Our target is a bacterial N-acetyltransferase domain-containing protein, with this sequence: MRRRRFDGFAKAYKREVLNMYAFDLRNKMGVIAPGMAVNVSAHEKPVEARILHKSTAEERVARGEKIFVAYYQKNPIAYLFASTGDCWIGEIEDWLVIDPDEIYLYDAFTSPEYRGRGIYPLLINRAAGYFRNRSYRYTMIFATGSNTESIRGIEKCGFKCYEIVHYRNFLGWKSWHFIVGERHVGSRLSNEN

We start from a 63-residue minibinder: MEDEVIIHFEVNIRAPSGKPDKEKQEEIAYDLRKLRKELVASLKSGKPSNVKLYVEITFTLRF

Predicted starting complex, target first:
């Protein structure tokens, strides 16, 4: 468990890699069909759902954010948030600056018993469709570089990686290395130390 | 074959008189992110069509 103990300690060094994705809402949207009858609804007011912390919902809605909730047989089983304003990304201690025609999707959660059934990509797809119908240009989302399931779900929705962020914090010394471009940028950058 | 160009910006930020609090650090991050977004957009809009442009930006905060 050496890697787990390294990750489990309060350590003086933090390292994160984020893949930043975007979908151009002028592109044709694919169909996401989960293996179960799931209804997704958009909420502009704080929604009551057992899986969602009430204070979080209230705070984010007060900022103008929207909540997308997936229901199975009227039970809430998953959610995600959508922001039209600038967002703090705690993982890399950095801002995501949002233009007026951009939407940032974040803080997705699926109840453990419903994971692996395509609900996460369904939520992303329905949220993107919601904003496409409201004249937005881009929907954006990130995943940590190690989160293979999140990445797979994001890519299944047709999102493209537009930036990779390498964040390091060593004893308060913070550095961000932004690699901007399409996925192929990495092939040249992978030869760097 | 398309020509490839890599542009790398390095910005080192120091606070010799003491570490700023978390709120100030977040303000600095916000300003840098906004500048980064504007810089990348400007570079991409000005590149020749036969060039594949990669932009790398490194910010280092040493407080």
């Amino acid at each position: 468990m050496r890697r787990r103990r390294f990750d489990g300690f309060a350590k003086a060094y933090k390292r994160e890699v984020l893949n930043m994705y975007a979908f151009d809402l002028r592109n044709k949207m694919g169909v996401i069909a989960p293996g179960m009858a799931v209804n997704v609804s958009a909420h502009e007011k704080p929604v009551e759902a057992r899986i969602l912390h009430k204070s979080t919902a209230e705070e984010r809605v007060a900022r103008g954010e929207k909540i997308f909730v997936a229901y199975y047989q009227k039970n809430p089983i998953a959610y995600l948030f959508a922001s039209t304003g600038d967002c703090w990304i705690g993982e890399i201690e950095d801002w995501l600056v949002i233009d007026p025609d951009e939407i940032y999707l974040y803080d997705a959660f699926t109840s453990p018993e419903y994971r692996g059934r395509g609900i996460y990509p369904l939520l992303i797809n329905r949220a993107a469709g919601y904003f496409r119908n409201r004249s937005y240009r881009y929907t954006m989302i990130f995943a940590t570089g190690s989160n293979t399931e999140s990445i797979r779900g994001i890519e299944k929705c047709g999102f493209k990686c537009y930036e990779i962020v390498h964040y390091r914090n060593f004893l308060g010394w913070k550095s961000w290395h932004f690699i901007v471009g399409e996925r192929h940028v990495g092939s040249r950058l992978s030869n760097e130390n | 074959m398309e020509d490839e160009v890599i542009i790398h910006f390095e910005v080192n930020i120091r606070a010799p008189s003491g570490k700023p609090d978390k709120e100030k650090q977040e303000e600095i991050a916000y300003d840098l992110r906004k500048l980064r977004k504007e810089l990348v957009a400007s570079l991409k809009s000005g590149k020749p069509s036969n060039v594949k442009l990669y932009v790398e930006i490194t910010f280092t905060l040493r407080f």

All the structures we discuss are predictions, and every outcome comes from a computed assessment of the interface, not from measurement.

Let's look at the site. The binder's second strand pairs, backbone to backbone, with the target strand running from Lys174 to Val180. Alongside it, the binder's helix lies over the target's Trp88, Trp95, Val97, Phe178 and Val180. Acidic residues border this hydrophobic surface: the binder's Lys37 forms salt bridges with the target's Asp99 and Glu102, and its Arg33 pairs with the target's Glu163. We compare each variant with the parent, meaning the best design so far.

## Variant 1: Lys22Glu

We begin with Lys22Glu, which is predicted to be strongly deleterious. In the parent, this helix lysine has no stable contact with the target, yet with glutamate the binder cannot be placed reliably. Reversing a charge might disturb the helix or its approach to an acidic site, but the contacts offer no explanation. We keep lysine.

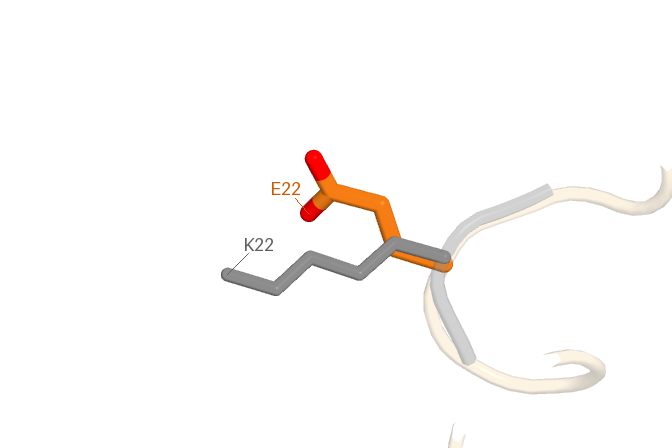
Lys22Glu is overlaid on the parent's pose, old side chain gray and new orange, with no target residue (blue in these close-ups) near enough to draw. Only one of the repeated predictions is pictured each time, with dashes for its possible hydrogen bonds; some don't hold up in repeat predictions, and the text doesn't count them.

## Variant 2: Lys19Arg

Lys19Arg is predicted to be neutral. The lysine, in a binder loop, makes no lasting contact, and arginine only grazes the target's Leu171 and Gly172. A swap that preserves charge at the fringe of the site probably has little to offer, and the parent stays.

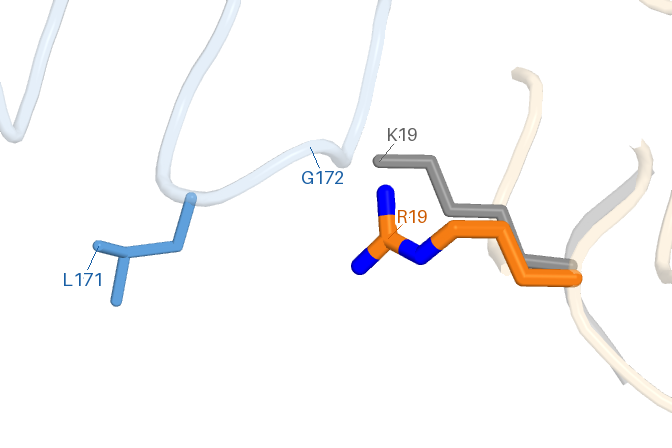
Lys19Arg is shown beside the target's Leu171 and Gly172.

## Variant 3: Arg36Thr

With Arg36Thr, the design underperforms badly in silico. The parent's Arg36 reaches from the helix to rest against the target's Phe178, whereas the variant has no dependable binding pose. Threonine is short and branched close to the backbone, so it may both fall short of the ring and weaken the helix. Arginine remains.

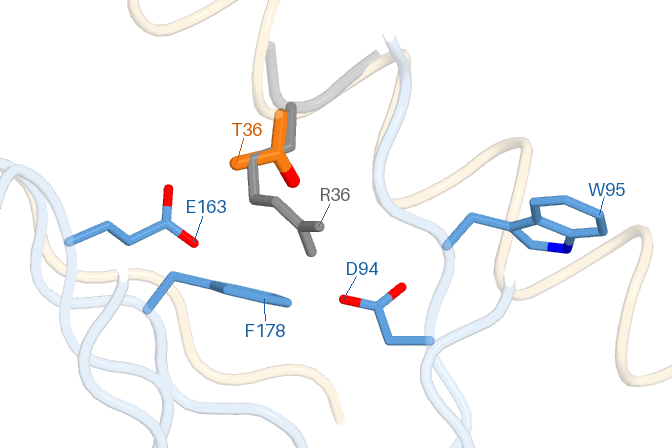
Arg36Thr is overlaid on the parent's pose, near the target's Asp94, Trp95, Glu163 and Phe178.

## Variant 4: Arg33Leu and Phe59Met

Together, Arg33Leu and Phe59Met are predicted to be deleterious. Besides its salt bridge, the binder's Arg33 lies against the target's Trp95 and Val97 and hydrogen-bonds to the Trp95 backbone. On the binder's strand, Phe59 pairs with the target's Trp176 and touches its Phe178. The variant's placement is uncertain. Losing either the polar bonds or the aromatic packing could be responsible, and we take neither substitution forward.

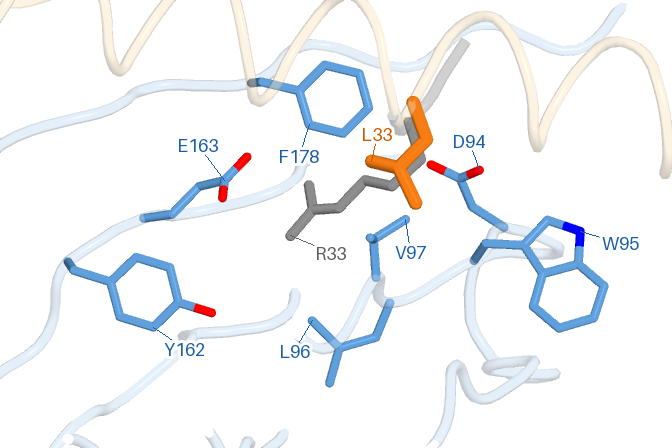
Arg33Leu appears among target residues including Trp95, Val97, Glu163 and Phe178.

## Variant 5: Leu61Val

Leu61Val performs on a par with the parent in silico. At this end of the binder's strand, either residue makes a backbone hydrogen bond with the target's Lys174 and leans on its Trp176. A smaller hydrophobic side chain seems sufficient, but with no gain, we retain leucine.

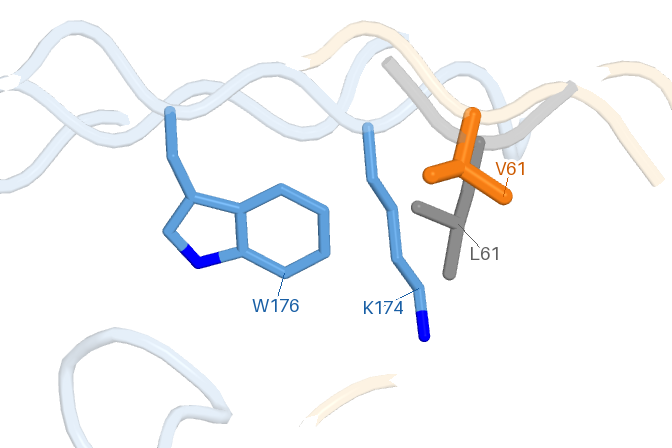
Leu61Val is shown with the target's Lys174 and Trp176.

## Variant 6: Val5Ile, Glu26Lys and Ser45Ala

The combination of Val5Ile, Glu26Lys and Ser45Ala outperforms the parent in silico. Binder positions 5, in the first strand, and 45, in the helix, make no stable target contact before or after. At helix position 26, glutamate touches the target's Trp88 and has a backbone hydrogen bond to its Trp95; lysine instead lies against the target's Asp86 and Trp95.

The whole pose shifts, bringing the binder's Lys22 and Gln25 onto the target's Trp88, while the binder's Arg33 loses its hydrogen bond to Trp95. A positive charge near an aspartate may help, but we cannot assign the credit to one substitution. All three enter the new parent.

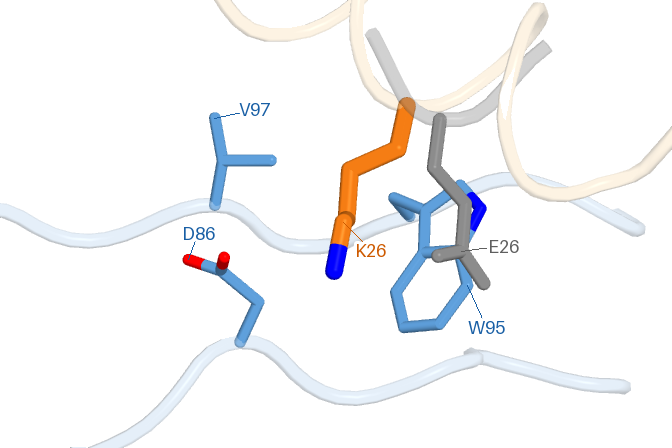
Glu26Lys is shown with the target's Asp86, Trp95 and Val97, the old binder overlaid on the new pose.

## Variant 7: Tyr54Glu and Ile57Thr

Next come Tyr54Glu and Ile57Thr, a pair predicted to be neutral. Both sit on the binder's pairing strand. Tyr54 rests on the target's Glu182; glutamate reaches the target's Arg183 and forms a salt bridge with its Arg188, but also puts negative charge near Glu182. At binder position 57, the backbone partner changes from the target's Phe178 to Val180. Gains and costs may cancel, and the parent is unchanged.

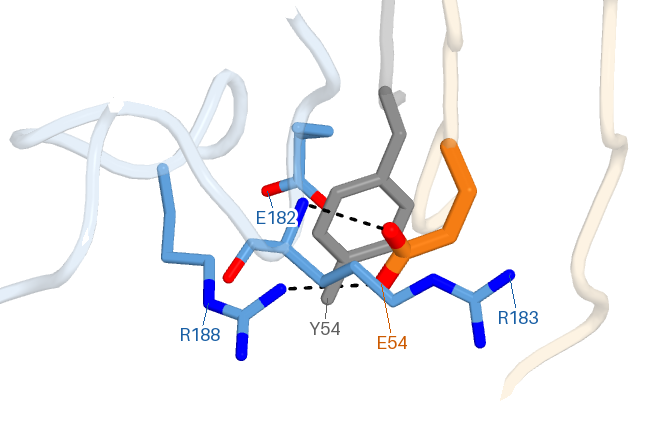
Tyr54Glu is shown with the target's Glu182, Arg183 and Arg188, the old binder overlaid on the new pose.

## Variant 8: Lys44Tyr and Tyr54Glu

Combining Lys44Tyr with Tyr54Glu is predicted to be beneficial. In the binder's helix, Lys44 has no steady partner, whereas tyrosine hydrogen-bonds to the backbone of the target's Val180 and covers its Gly181 and Glu182. Binder position 54 gives up its contact with Glu182. The pose shifts, and the binder's Thr58 gains a hydrogen bond to the target's His177.

Tyrosine offers both a flat ring and a hydroxyl, making it a plausible source of the gain, although it is not tested alone. We carry both substitutions forward.

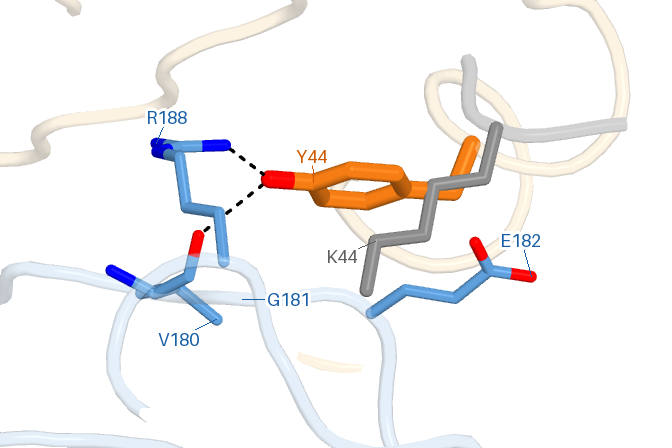
Lys44Tyr is shown with the target's Val180, Gly181, Glu182 and Arg188, the old binder overlaid on the new pose.

## Variant 9: Ala29Leu and Ala45Lys

Ala29Leu with Ala45Lys roughly matches the parent in silico. On the binder's helix, Ala29 only brushes the target's Asp94 and Trp95, while leucine reaches its Trp88 and Trp176. Binder position 45 stays out of contact, and the binder's Lys26 loses its packing against Trp95. The added hydrophobic contact may be offset by that loss or by the new lysine. We keep the parent.

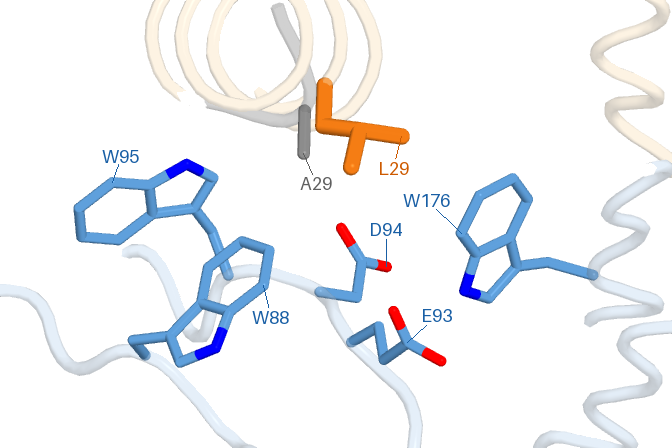
Ala29Leu appears with the target's Trp88, Glu93, Asp94, Trp95 and Trp176.

## Variant 10: Lys26Gln and Arg62Leu

For Lys26Gln plus Arg62Leu, the predicted effect is neutral. In the helix, glutamine trades lysine's packing against the target's Trp95 for a backbone hydrogen bond to it and contact with the target's Trp88. In the binder's tail, Arg62 lies against the target's Trp173, a contact leucine does not maintain. Position 26 apparently can do without a positive charge. Neither substitution is kept.

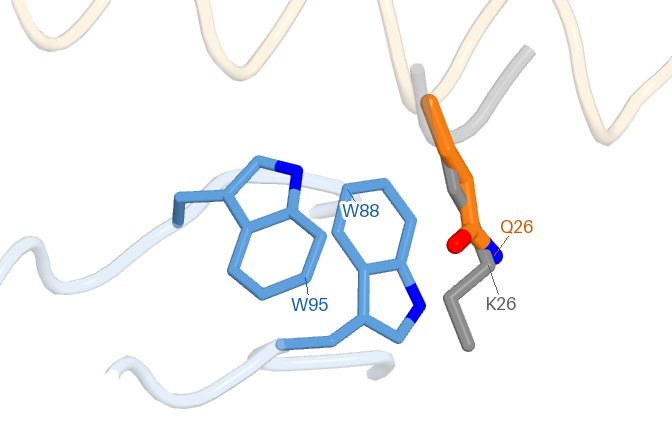
Lys26Gln is shown beside the target's Trp88 and Trp95.

## Variant 11: Arg33Glu and Ile57Thr

Now take Arg33Glu with Ile57Thr, which outperforms the parent in silico. In this parent, the binder's Arg33 simply touches the target's Val97, without its original salt bridge. Glutamate lies against the target's Asp94 and Phe178 instead. On the binder's strand, Thr57 preserves the backbone pairing with Phe178 and adds packing against it. The binder's Lys37 also gains a salt bridge with the target's Glu102, though its Thr58 loses the bond to His177.

Notice that glutamate beside aspartate should be repulsive. Better packing around Phe178 may outweigh that cost, but neither substitution is isolated. Both join the parent.

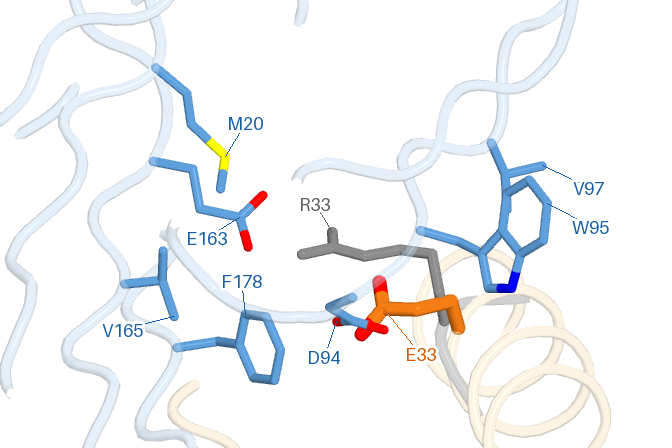
Arg33Glu appears among target residues including Asp94, Val97, Glu163 and Phe178.

## Variant 12: Ala41Arg and Thr60Arg

Introducing Ala41Arg and Thr60Arg is predicted to be beneficial. At helix position 41, alanine makes no stable contact, while arginine forms salt bridges with the target's Asp99 and Glu102, despite approaching its positively charged Arg188. Binder strand position 60 only skims the target's Lys174 and Ser175 either way. The contacts suggest that reaching the acidic patch matters most, though the substitutions come together. We keep both.

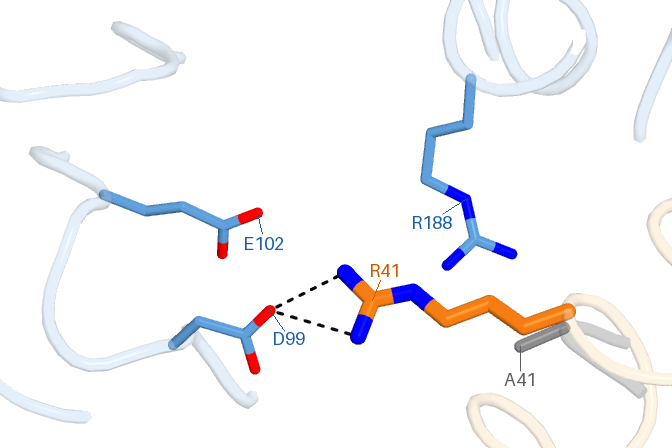
Ala41Arg is shown with the target's Asp99, Glu102 and Arg188.

## Variant 13: Arg41Lys

Arg41Lys makes no appreciable difference in silico. Lysine holds the salt bridge with the target's Asp99, loses the one with its Glu102, and no longer crowds its Arg188. Elsewhere, the binder's Lys37 and Lys52 gain contact with the target's Val97 and Glu182, respectively. Either long, positive side chain seems to serve, and arginine stays.

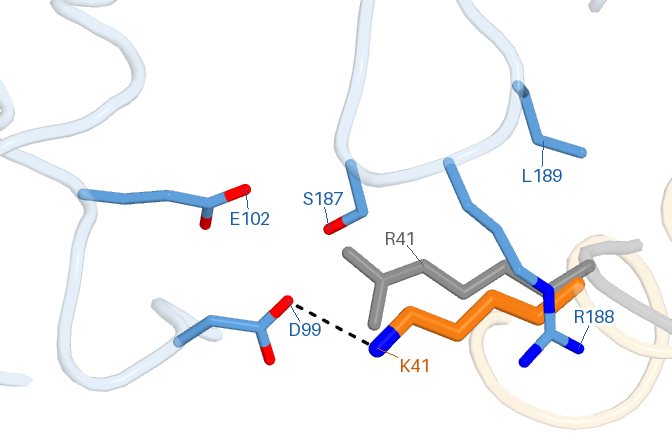
Arg41Lys appears with the target's Asp99, Glu102, Ser187, Arg188 and Leu189.

## Variant 14: Ala29Leu

On its own, Ala29Leu outperforms the parent in silico. Alanine scarcely reaches the target's Trp88, Asp94 and Trp95, whereas leucine settles against its Trp88 and Trp176. Burying more hydrophobic surface probably outweighs the lost hydrogen bond between the binder's Gln25 and the target's Lys174.

Recall that this substitution is neutral alongside Ala45Lys in an earlier parent, so its benefit appears to depend on context. Here it is isolated, and we carry it forward.

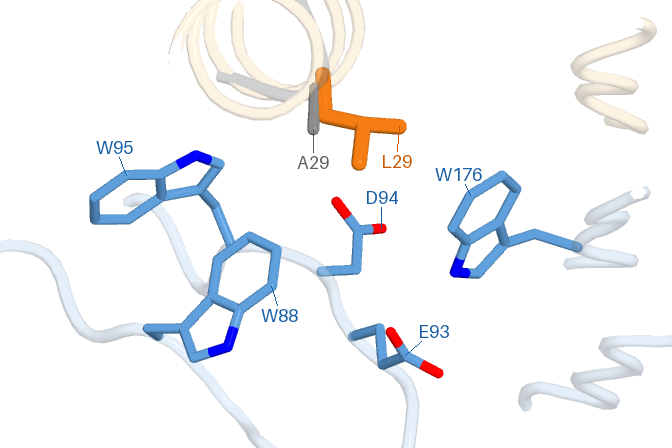
Ala29Leu is shown among the target's Trp88, Glu93, Asp94, Trp95 and Trp176.

## Variant 15: Lys47His and Thr58Met

The variant carrying Lys47His and Thr58Met underperforms in silico. Lys47, in a binder loop, forms a salt bridge with the target's Glu182; histidine, shorter and mostly uncharged, loses it. On the strand, methionine rests against the target's His177, which threonine only brushes. Meanwhile, the binder's Val40 loses its packing and its Tyr44 a hydrogen bond, both with the target's Val180, and the binder's Glu54 leaves the target's Ile179. This end of the interface seems to loosen, and we keep the parent.

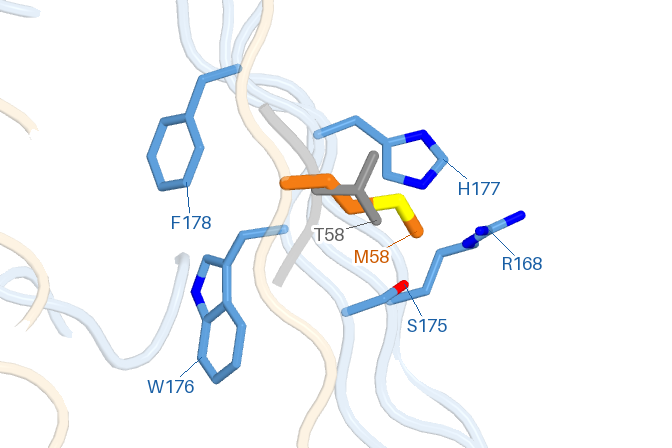
Thr58Met appears with the target's Arg168, Ser175, Trp176, His177 and Phe178.

## Variant 16: Lys52Arg

Lys52Arg is predicted to be neutral. This strand lysine makes only glancing contact with the target's Glu182, and arginine finds no steady partner. The binder's Lys47 and Leu61 gain packing against the target's Glu182 and Lys174, respectively, apparently too little to matter. The parent stands.

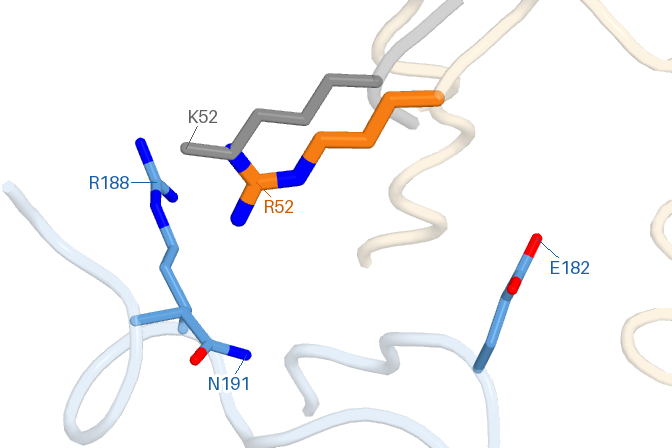
Lys52Arg is shown near the target's Glu182, Arg188 and Asn191.

## What this target wants

Our best design is variant 14, which far outperforms the starting design in silico: MEDEIIIHFEVNIRAPSGKPDKEKQKEILYDLEKLRKELVRSLYAGKPSNVKLEVETTFRLRF

It carries Val5Ile, Glu26Lys, Ala29Leu, Arg33Glu, Ala41Arg, Lys44Tyr, Ser45Ala, Tyr54Glu, Ile57Thr and Thr60Arg, and its interface is predicted with confidence.

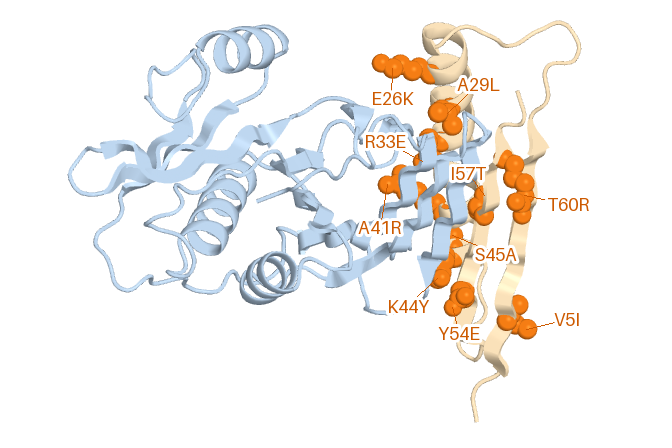
The final complex shows the target in pale blue and the binder in pale orange, with side chains that differ from the start as orange spheres.

So what do the predictions favor? First, they favor a paired strand, with binder positions 53, 55, 57, 59 and 61 hydrogen-bonded to the target backbone from Glu182 to Lys174. The binder's Thr57 and Phe59 add packing against the target's Phe178, and either leucine or valine at 61 can meet its Trp176.

Second, they favor helix side chains large enough to cover the target's aromatic surface: leucine at 29 against Trp88 and Trp176, tyrosine at 30 against Trp95, and arginine at 36 against Phe178. Further along, they favor designs with tyrosine at 44, bonded to the target's Val180 backbone.

Third, they favor long, positive side chains along the acidic border: lysine at 37 and arginine or lysine at 41 facing the target's Asp99 and Glu102, and lysine at 47 facing its Glu182. Charge alone is an incomplete guide, since the binder's Glu33 is accommodated beside the target's Asp94.

The predictions argue most clearly against glutamate at 22 and threonine at 36. They also disfavor Arg33Leu with Phe59Met, and Lys47His with Thr58Met, though only as pairs. Swapping lysine for arginine at the fringe, at binder positions 19 and 52, brings no predicted gain.